A binder for this site on PBS lyase from Archangiaceae faces a mixed surface. The target's helices set alanines and leucines among arginines, glutamates and glutamines, so each binder side chain must suit both nonpolar and polar neighbours. All structures and binding outcomes here are computed, not measured.

Target sequence: MASTCALAALLLTGSSHLGTASAALMPPSSPSAPQPHGSLHEEILRLLDSPDAIPRESDWARLGPEALSELLGIVTHPSSPEPQRSRAVAALAVVAHPEASRRLQEMLRSPVSSVRAAATLALGRRSGLEAVPVLAPLLADPNEQVRATAAQTLGRMGGAEVRKALEERLPLEESLAVREAIQQGLSYVEP

Starting binder, the first lead: MTERAKRLYERAVKILEKNGIKLTEKDRKDIEKIVKEQDGLGDSDDAFPELLQLIYNLITYRR

This is the structural model for those sequences.
Amino acid sequence: MASTCALAALLLTGSSHLGTASAALMPPSSPSAPQPHGSLHEEILRLLDSPDAIPRESDWARLGPEALSELLGIVTHPSSPEPQRSRAVAALAVVAHPEASRRLQEMLRSPVSSVRAAATLALGRRSGLEAVPVLAPLLADPNEQVRATAAQTLGRMGGAEVRKALEERLPLEESLAVREAIQQGLSYVEP
Amino acid sequence: MTERAKRLYERAVKILEKNGIKLTEKDRKDIEKIVKEQDGLGDSDDAFPELLQLIYNLITYRR
Repeated sequence: MASTCALAALLLTGSSHLGTASAALMPPSSPSAPQPHGSLHEEILRLLDSPDAIPRESDWARLGPEALSELLGIVTHPSSPEPQRSRAVAALAVVAHPEASRRLQEMLRSPVSSVRAAATLALGRRSGLEAVPVLAPLLADPNEQVRATAAQTLGRMGGAEVRKALEERLPLEESLAVREAIQQGLSYVEP
Repeated sequence: MTERAKRLYERAVKILEKNGIKLTEKDRKDIEKIVKEQDGLGDSDDAFPELLQLIYNLITYRR
């Protein structure tokens, strides 16, 4: 029943979890938890909860690429407070990890509107004009914060396709706040 | 602007400047619009870090 080769974890390197009680057993660095106290997780929470500070790109870069998995854990955990969740998504705009853009694109389809809104801006900042095709449909999102953020983000990205999308959306938009965001977006695209 | 929106605006501007961000007149107008847009949605007092991050990311977006 038990595998004696789990003693293989004795070698510490290369052993995946094999289920024996020997040293092979390392909790899957279940990505949300590579840490002891004073850890990456706690540092990320401090950055996300700083009421009067703006974490800079260097603050996130100092944490290294493992920050991506921690931020994703915060975004997906059902108990995360919405401000934490949204700010974690926003941090993906600046985390130096090659998967961040792909994860942000997936978040554009989140059932949580604050995640969709934060991902919209974060993806625009991270990917620039290449993101216009995936962001333009968010001008029709059922949530007005998402629509407003999409208009503001797209306007700052610029380009003729953005101008056309904003102009086409404006007559359909019934929310005063979103109409103002579309007009603000257009002001960035105009010469 | 509501009183809440005015306080959020002033707090955001103060913190951005304290963090070394030079705000043009256009930036200030943009921040005002963003805060007004968000004031109607935000009923959580602990959402300010989120609002501040949104403002920072929008105004520092490099066109």

## Step 1: N57F

Binder N57, in helix 3, lies against target L121 and R125 and makes a backbone hydrogen bond to R125. How would N57F change predicted engagement with the target?

Result: It strengthens predicted engagement, and N57F is carried forward. F57 keeps those contacts and adds target P55, A93 and V94. The ring probably covers nonpolar surface that a small amide leaves open.

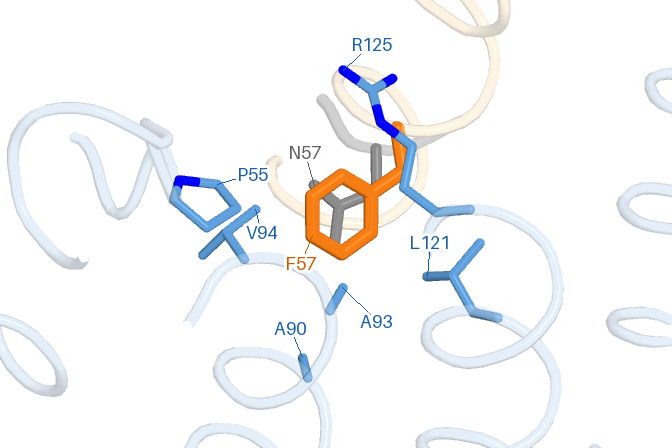
N57F near target P55, A93, V94, L121 and R125, with the old side chain gray, the new one orange and target residues blue. In every panel, a dashed line is a polar contact in that particular model; the text counts only contacts that most of the models share.

## Step 2: A47F

Binder A47, in helix 3, has no lasting contact with the target. Does A47F make predicted binding tighter, looser or the same?

Result: Looser, so the current lead stays. F47 finds no steady partner either, and binder D30 loses its salt bridge to target R156. Any harm seems to be indirect.

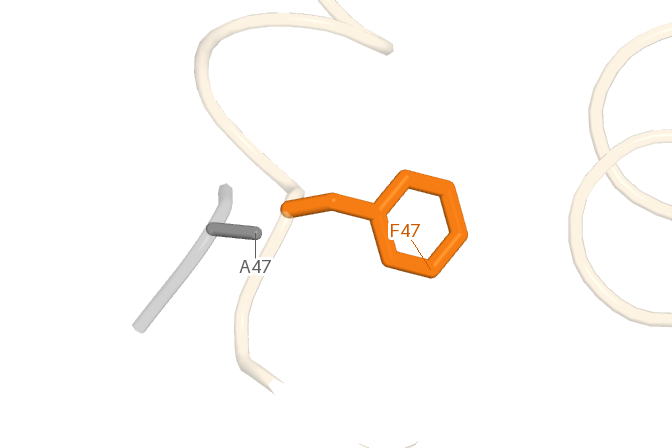
A47F, with no target residue near enough to draw.

## Step 3: E37D

Binder E37, in helix 2, hydrogen-bonds to target Q152 and the A181 backbone, and rests against E180 and A181. Is E37D a predicted help, a hindrance or neither?

Result: A hindrance, and it is dropped. The binder shifts, and D37 loses those contacts while sitting close to target E180. The shorter acid likely suffers repulsion with no hydrogen bonds to compensate.

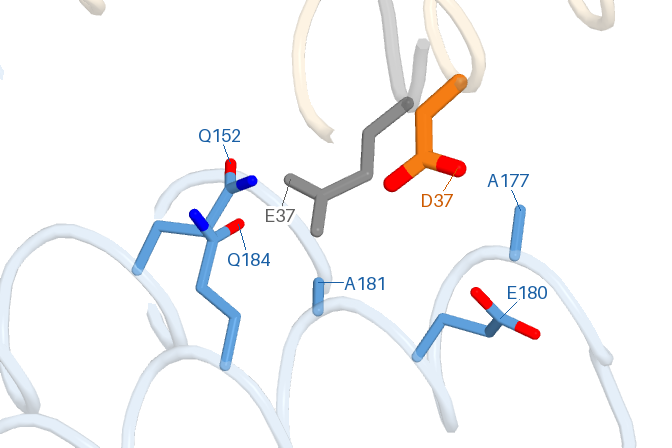
E37D near target Q152, E180, A181 and Q184.

## Step 4: Y61L

Binder Y61, in the loop after helix 3, contacts target R125, R156 and M157. What would Y61L do to modelled engagement?

Result: It weakens modelled engagement greatly, so Y61 stays. Leucine touches both arginines but misses M157. Tyrosine's reach and flat aromatic face, a good partner for arginine and methionine, probably matter here.

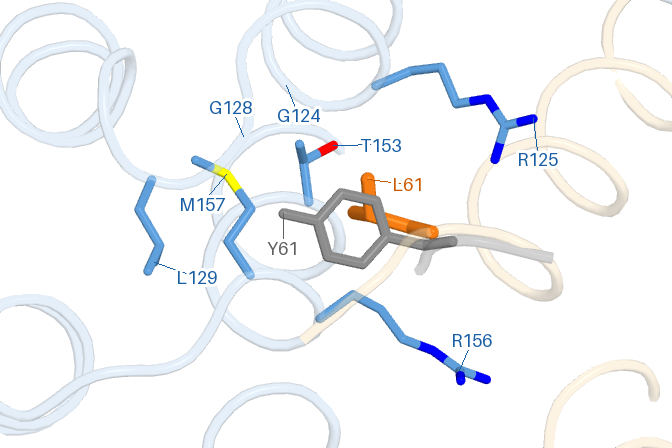
Y61L near target R125, R156 and M157.

## Step 5: E37I

The current lead still has E37, bonded to target Q152 and A181 and lying against E180. With E37I, is computed binding tighter, looser or the same?

Result: Tighter, and E37I joins the current lead. I37 gives up the hydrogen bonds but nestles against target E180, A181 and Q184. Taken with E37D, this suggests that nonpolar contact serves better than a negative charge beside E180.

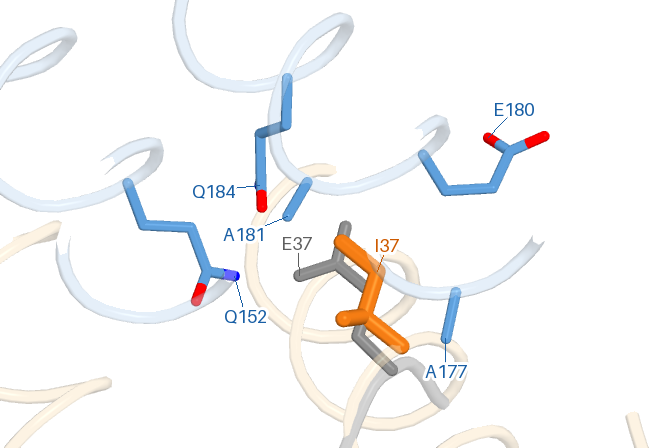
E37I near target Q152, E180, A181 and Q184.

## Step 6: A47F

Binder A47 still lacks a steady partner in the current lead, which now carries I37. Is A47F expected to help binding, hinder it or do neither?

Result: Neither, really, and it is not kept. F47 only grazes target S114. The contacts do not explain why the same substitution fared worse in step 2.

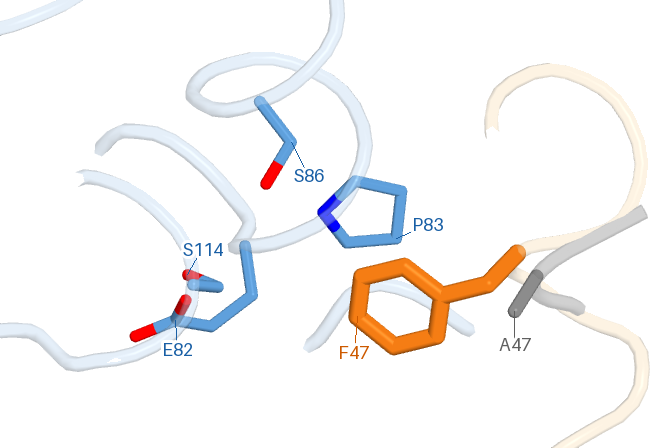
A47F near target E82, P83, S86 and S114.

## Step 7: L16V

Binder L16, in helix 1, just brushes target I54. How would L16V alter predicted engagement?

Result: It leaves predicted engagement about unchanged, and L16 stays. The smaller valine also brushes I54, so there was probably little to lose.

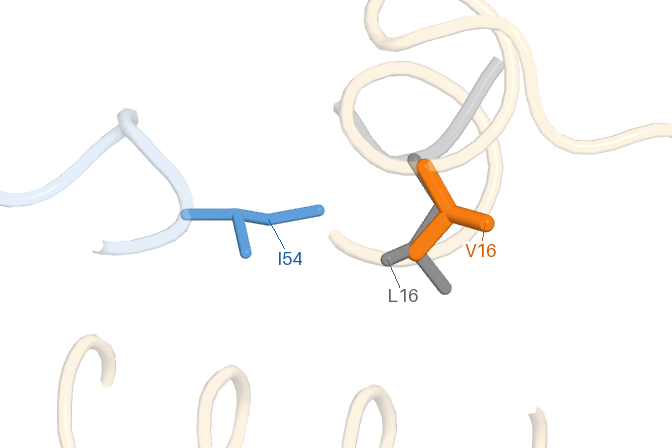
L16V beside target I54.

## Step 8: K26N

Binder K26, in helix 2, makes glancing contact with target Y188. Is modelled binding tighter, looser or the same with K26N?

Result: About the same, so K26 remains. The shorter, uncharged asparagine has no steady partner, which suggests that the lysine contributes little.

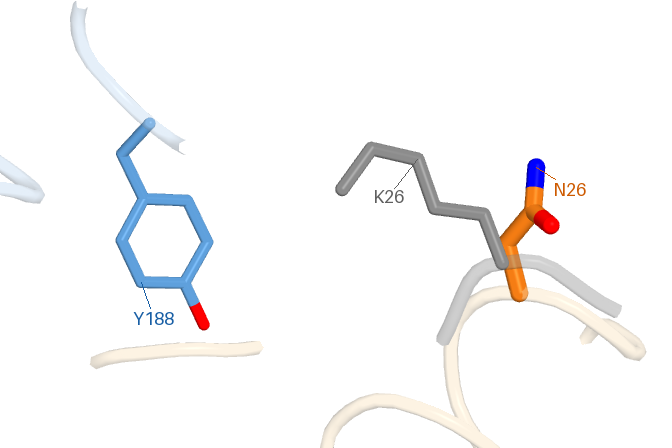
K26N beside target Y188.

## Step 9: L41I

Binder L41, in helix 2, rests on target E144, Q145 and A177. Is L41I a help, a hindrance or neither for predicted binding?

Result: Neither, and the current lead stands. Isoleucine branches closer to the backbone and keeps only Q145. The other contacts appear dispensable.

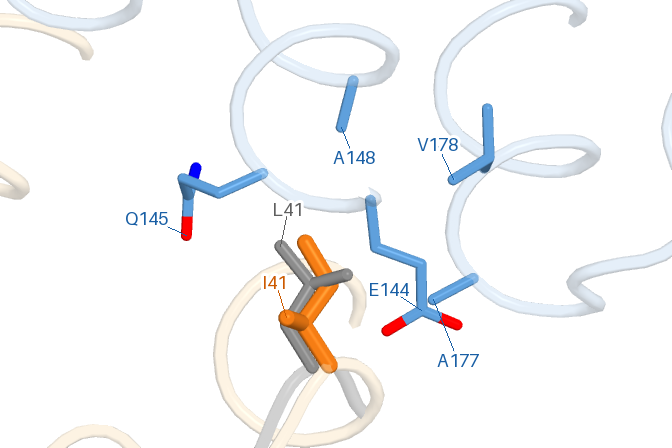
L41I near target E144, Q145 and A177.

## Step 10: D30Q

Binder D30, in helix 2, touches and hydrogen-bonds to target Y188, and makes a backbone hydrogen bond to Q184. How would D30Q affect computed engagement?

Result: Computed engagement hardly changes, so D30 stays. Q30 lies against Y188 without either bond. Such bonds may add little because water can satisfy the same groups.

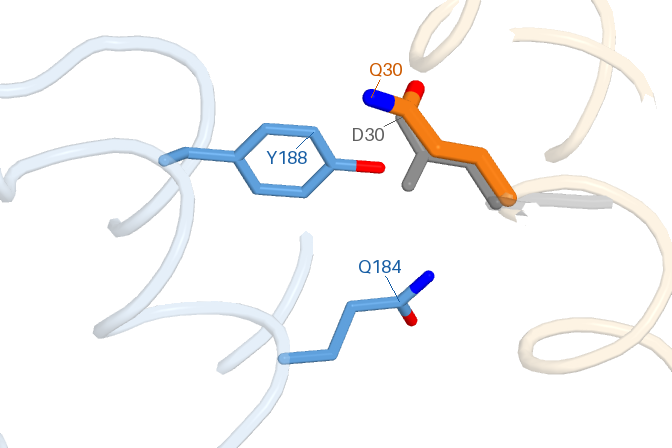
D30Q near target Q184 and Y188.

## Step 11: E50F, Q53F and Y56W

In binder helix 3, E50 touches target S86, Q53 touches P55, and Y56 touches I54. Do E50F, Q53F and Y56W together make predicted binding tighter, looser or the same?

Result: About the same, and the set is not adopted. F50 reaches target A117, A118, L121, Q145 and T149. F53 adds A90, A93, L121 and A122, while W56 adds P55 and R125. The contacts do not explain why so much new packing brings no gain, and individual effects could be cancelling.

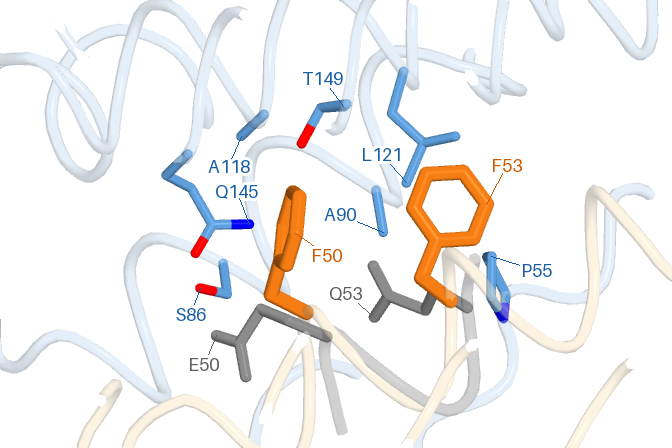
Q53F and E50F near target P55, S86, A90, A118, L121, Q145 and T149.

## Step 12: I15V

Binder I15, in helix 1, sits against target D52. Would I15V be a predicted help, a hindrance or neither?

Result: Neither, so I15 is retained. Valine keeps the D52 contact, and isoleucine's extra carbon seems unimportant.

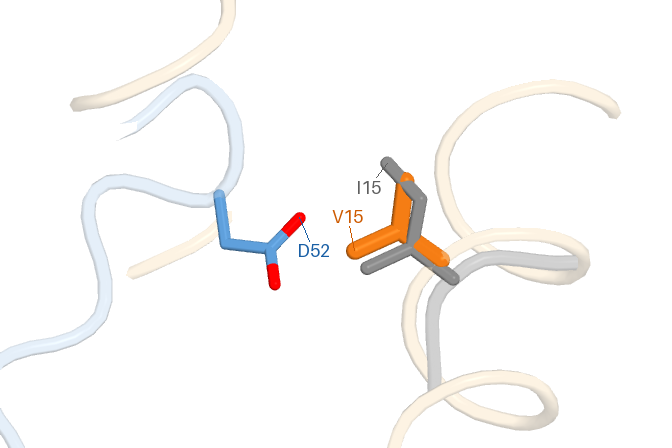
I15V beside target D52.

## Step 13: L41F

Binder L41 still meets target E144, Q145 and A177. How would L41F change modelled engagement?

Result: Modelled engagement stays much the same, and L41 remains. The ring adds target A148 and V178, while binder I37 loses touch with Q184. Together with L41I, this suggests a position that accepts several nonpolar shapes without favoring one.

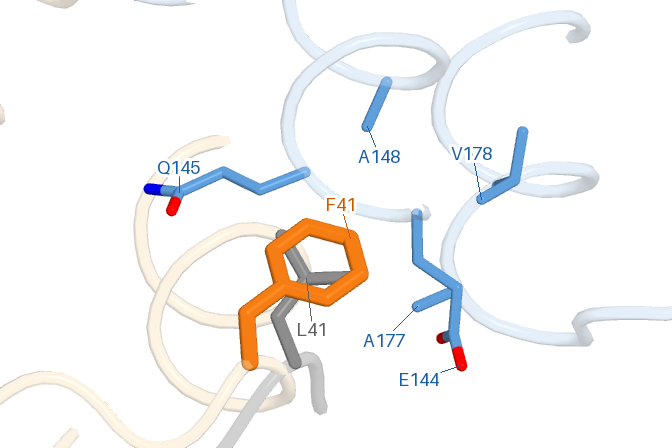
L41F near target E144, Q145, A148, A177 and V178.

## Step 14: A47F, E50F and L58I

In binder helix 3, A47 has no steady partner and E50 touches target S86. L58 contacts target Q152 and R156, with a backbone hydrogen bond to R156. With A47F, E50F and L58I, is computed binding tighter, looser or the same?

Result: Tighter, and all three are carried forward. F47 skims target Q145, F50 settles against A117, A118, Q145 and T149, and I58 adds Y188 to leucine's contacts. Broader nonpolar coverage may be the reason, but no single substitution can be credited. A47F alone made little difference in step 6, and E50F was part of the neutral set in step 11.

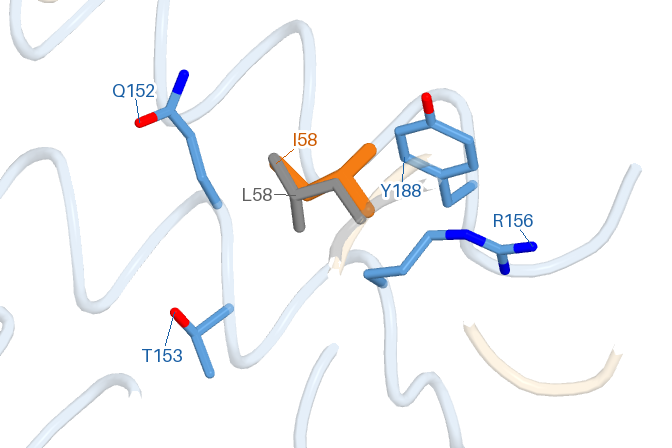
L58I near target Q152, T153, R156 and Y188.

## Step 15: I37E, F50E and F57N

Binder I37 meets target E180, A181 and Q184, and F50 covers A117, A118, Q145 and T149. F57 now lies among target L121, G124, R125, T153 and R156. Do I37E, F50E and F57N, which restore the starting residues, help or hinder predicted binding, or neither?

Result: They are a large hindrance, and the current lead stays. E37 puts negative charge back beside target E180. E50 hydrogen-bonds to S86 and touches L121, while N57 bonds to the L121 backbone. These bonds apparently cannot replace the lost packing. That agrees with steps 1 and 5, though the share due to position 50 is unknown.

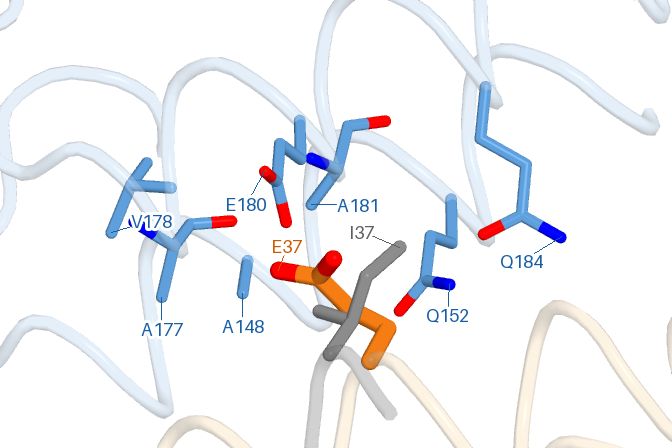
I37E near target Q152, E180, A181 and Q184.

## What this target wants

The best design comes from step 14 and carries E37I, A47F, E50F, N57F and L58I. Its predicted binding is far better than the starting binder's, and its interface is modelled with confidence.

Final binder: MTERAKRLYERAVKILEKNGIKLTEKDRKDIEKIVKIQDGLGDSDDFFPFLLQLIYFIITYRR

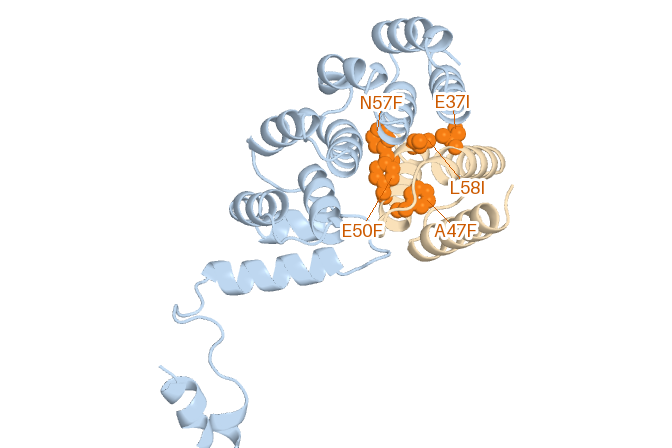
The final complex, with the target pale blue, the binder pale orange and side chains that differ from the start as orange spheres.

The predictions favor an interface carried by binder positions 57, 61 and 37. Position 57 suits an aromatic ring against target L121 and R125. Position 61 does much better with tyrosine than leucine beside target R156 and M157. Position 37 suits a nonpolar side chain such as isoleucine against target E180, A181 and Q184.

Binder F50, by target A117 and A118, and I58, by Q152, R156 and Y188, are favored only as a set with F47. Binder positions 15, 16, 26, 30 and 41 tolerate the substitutions tried.

The predictions argue against an acid beside target E180, a small polar residue at binder position 57, and trading the ring at 61 for leucine. They also discourage adding bulk for its own sake, since a larger side chain can touch more of the target without improving computed binding.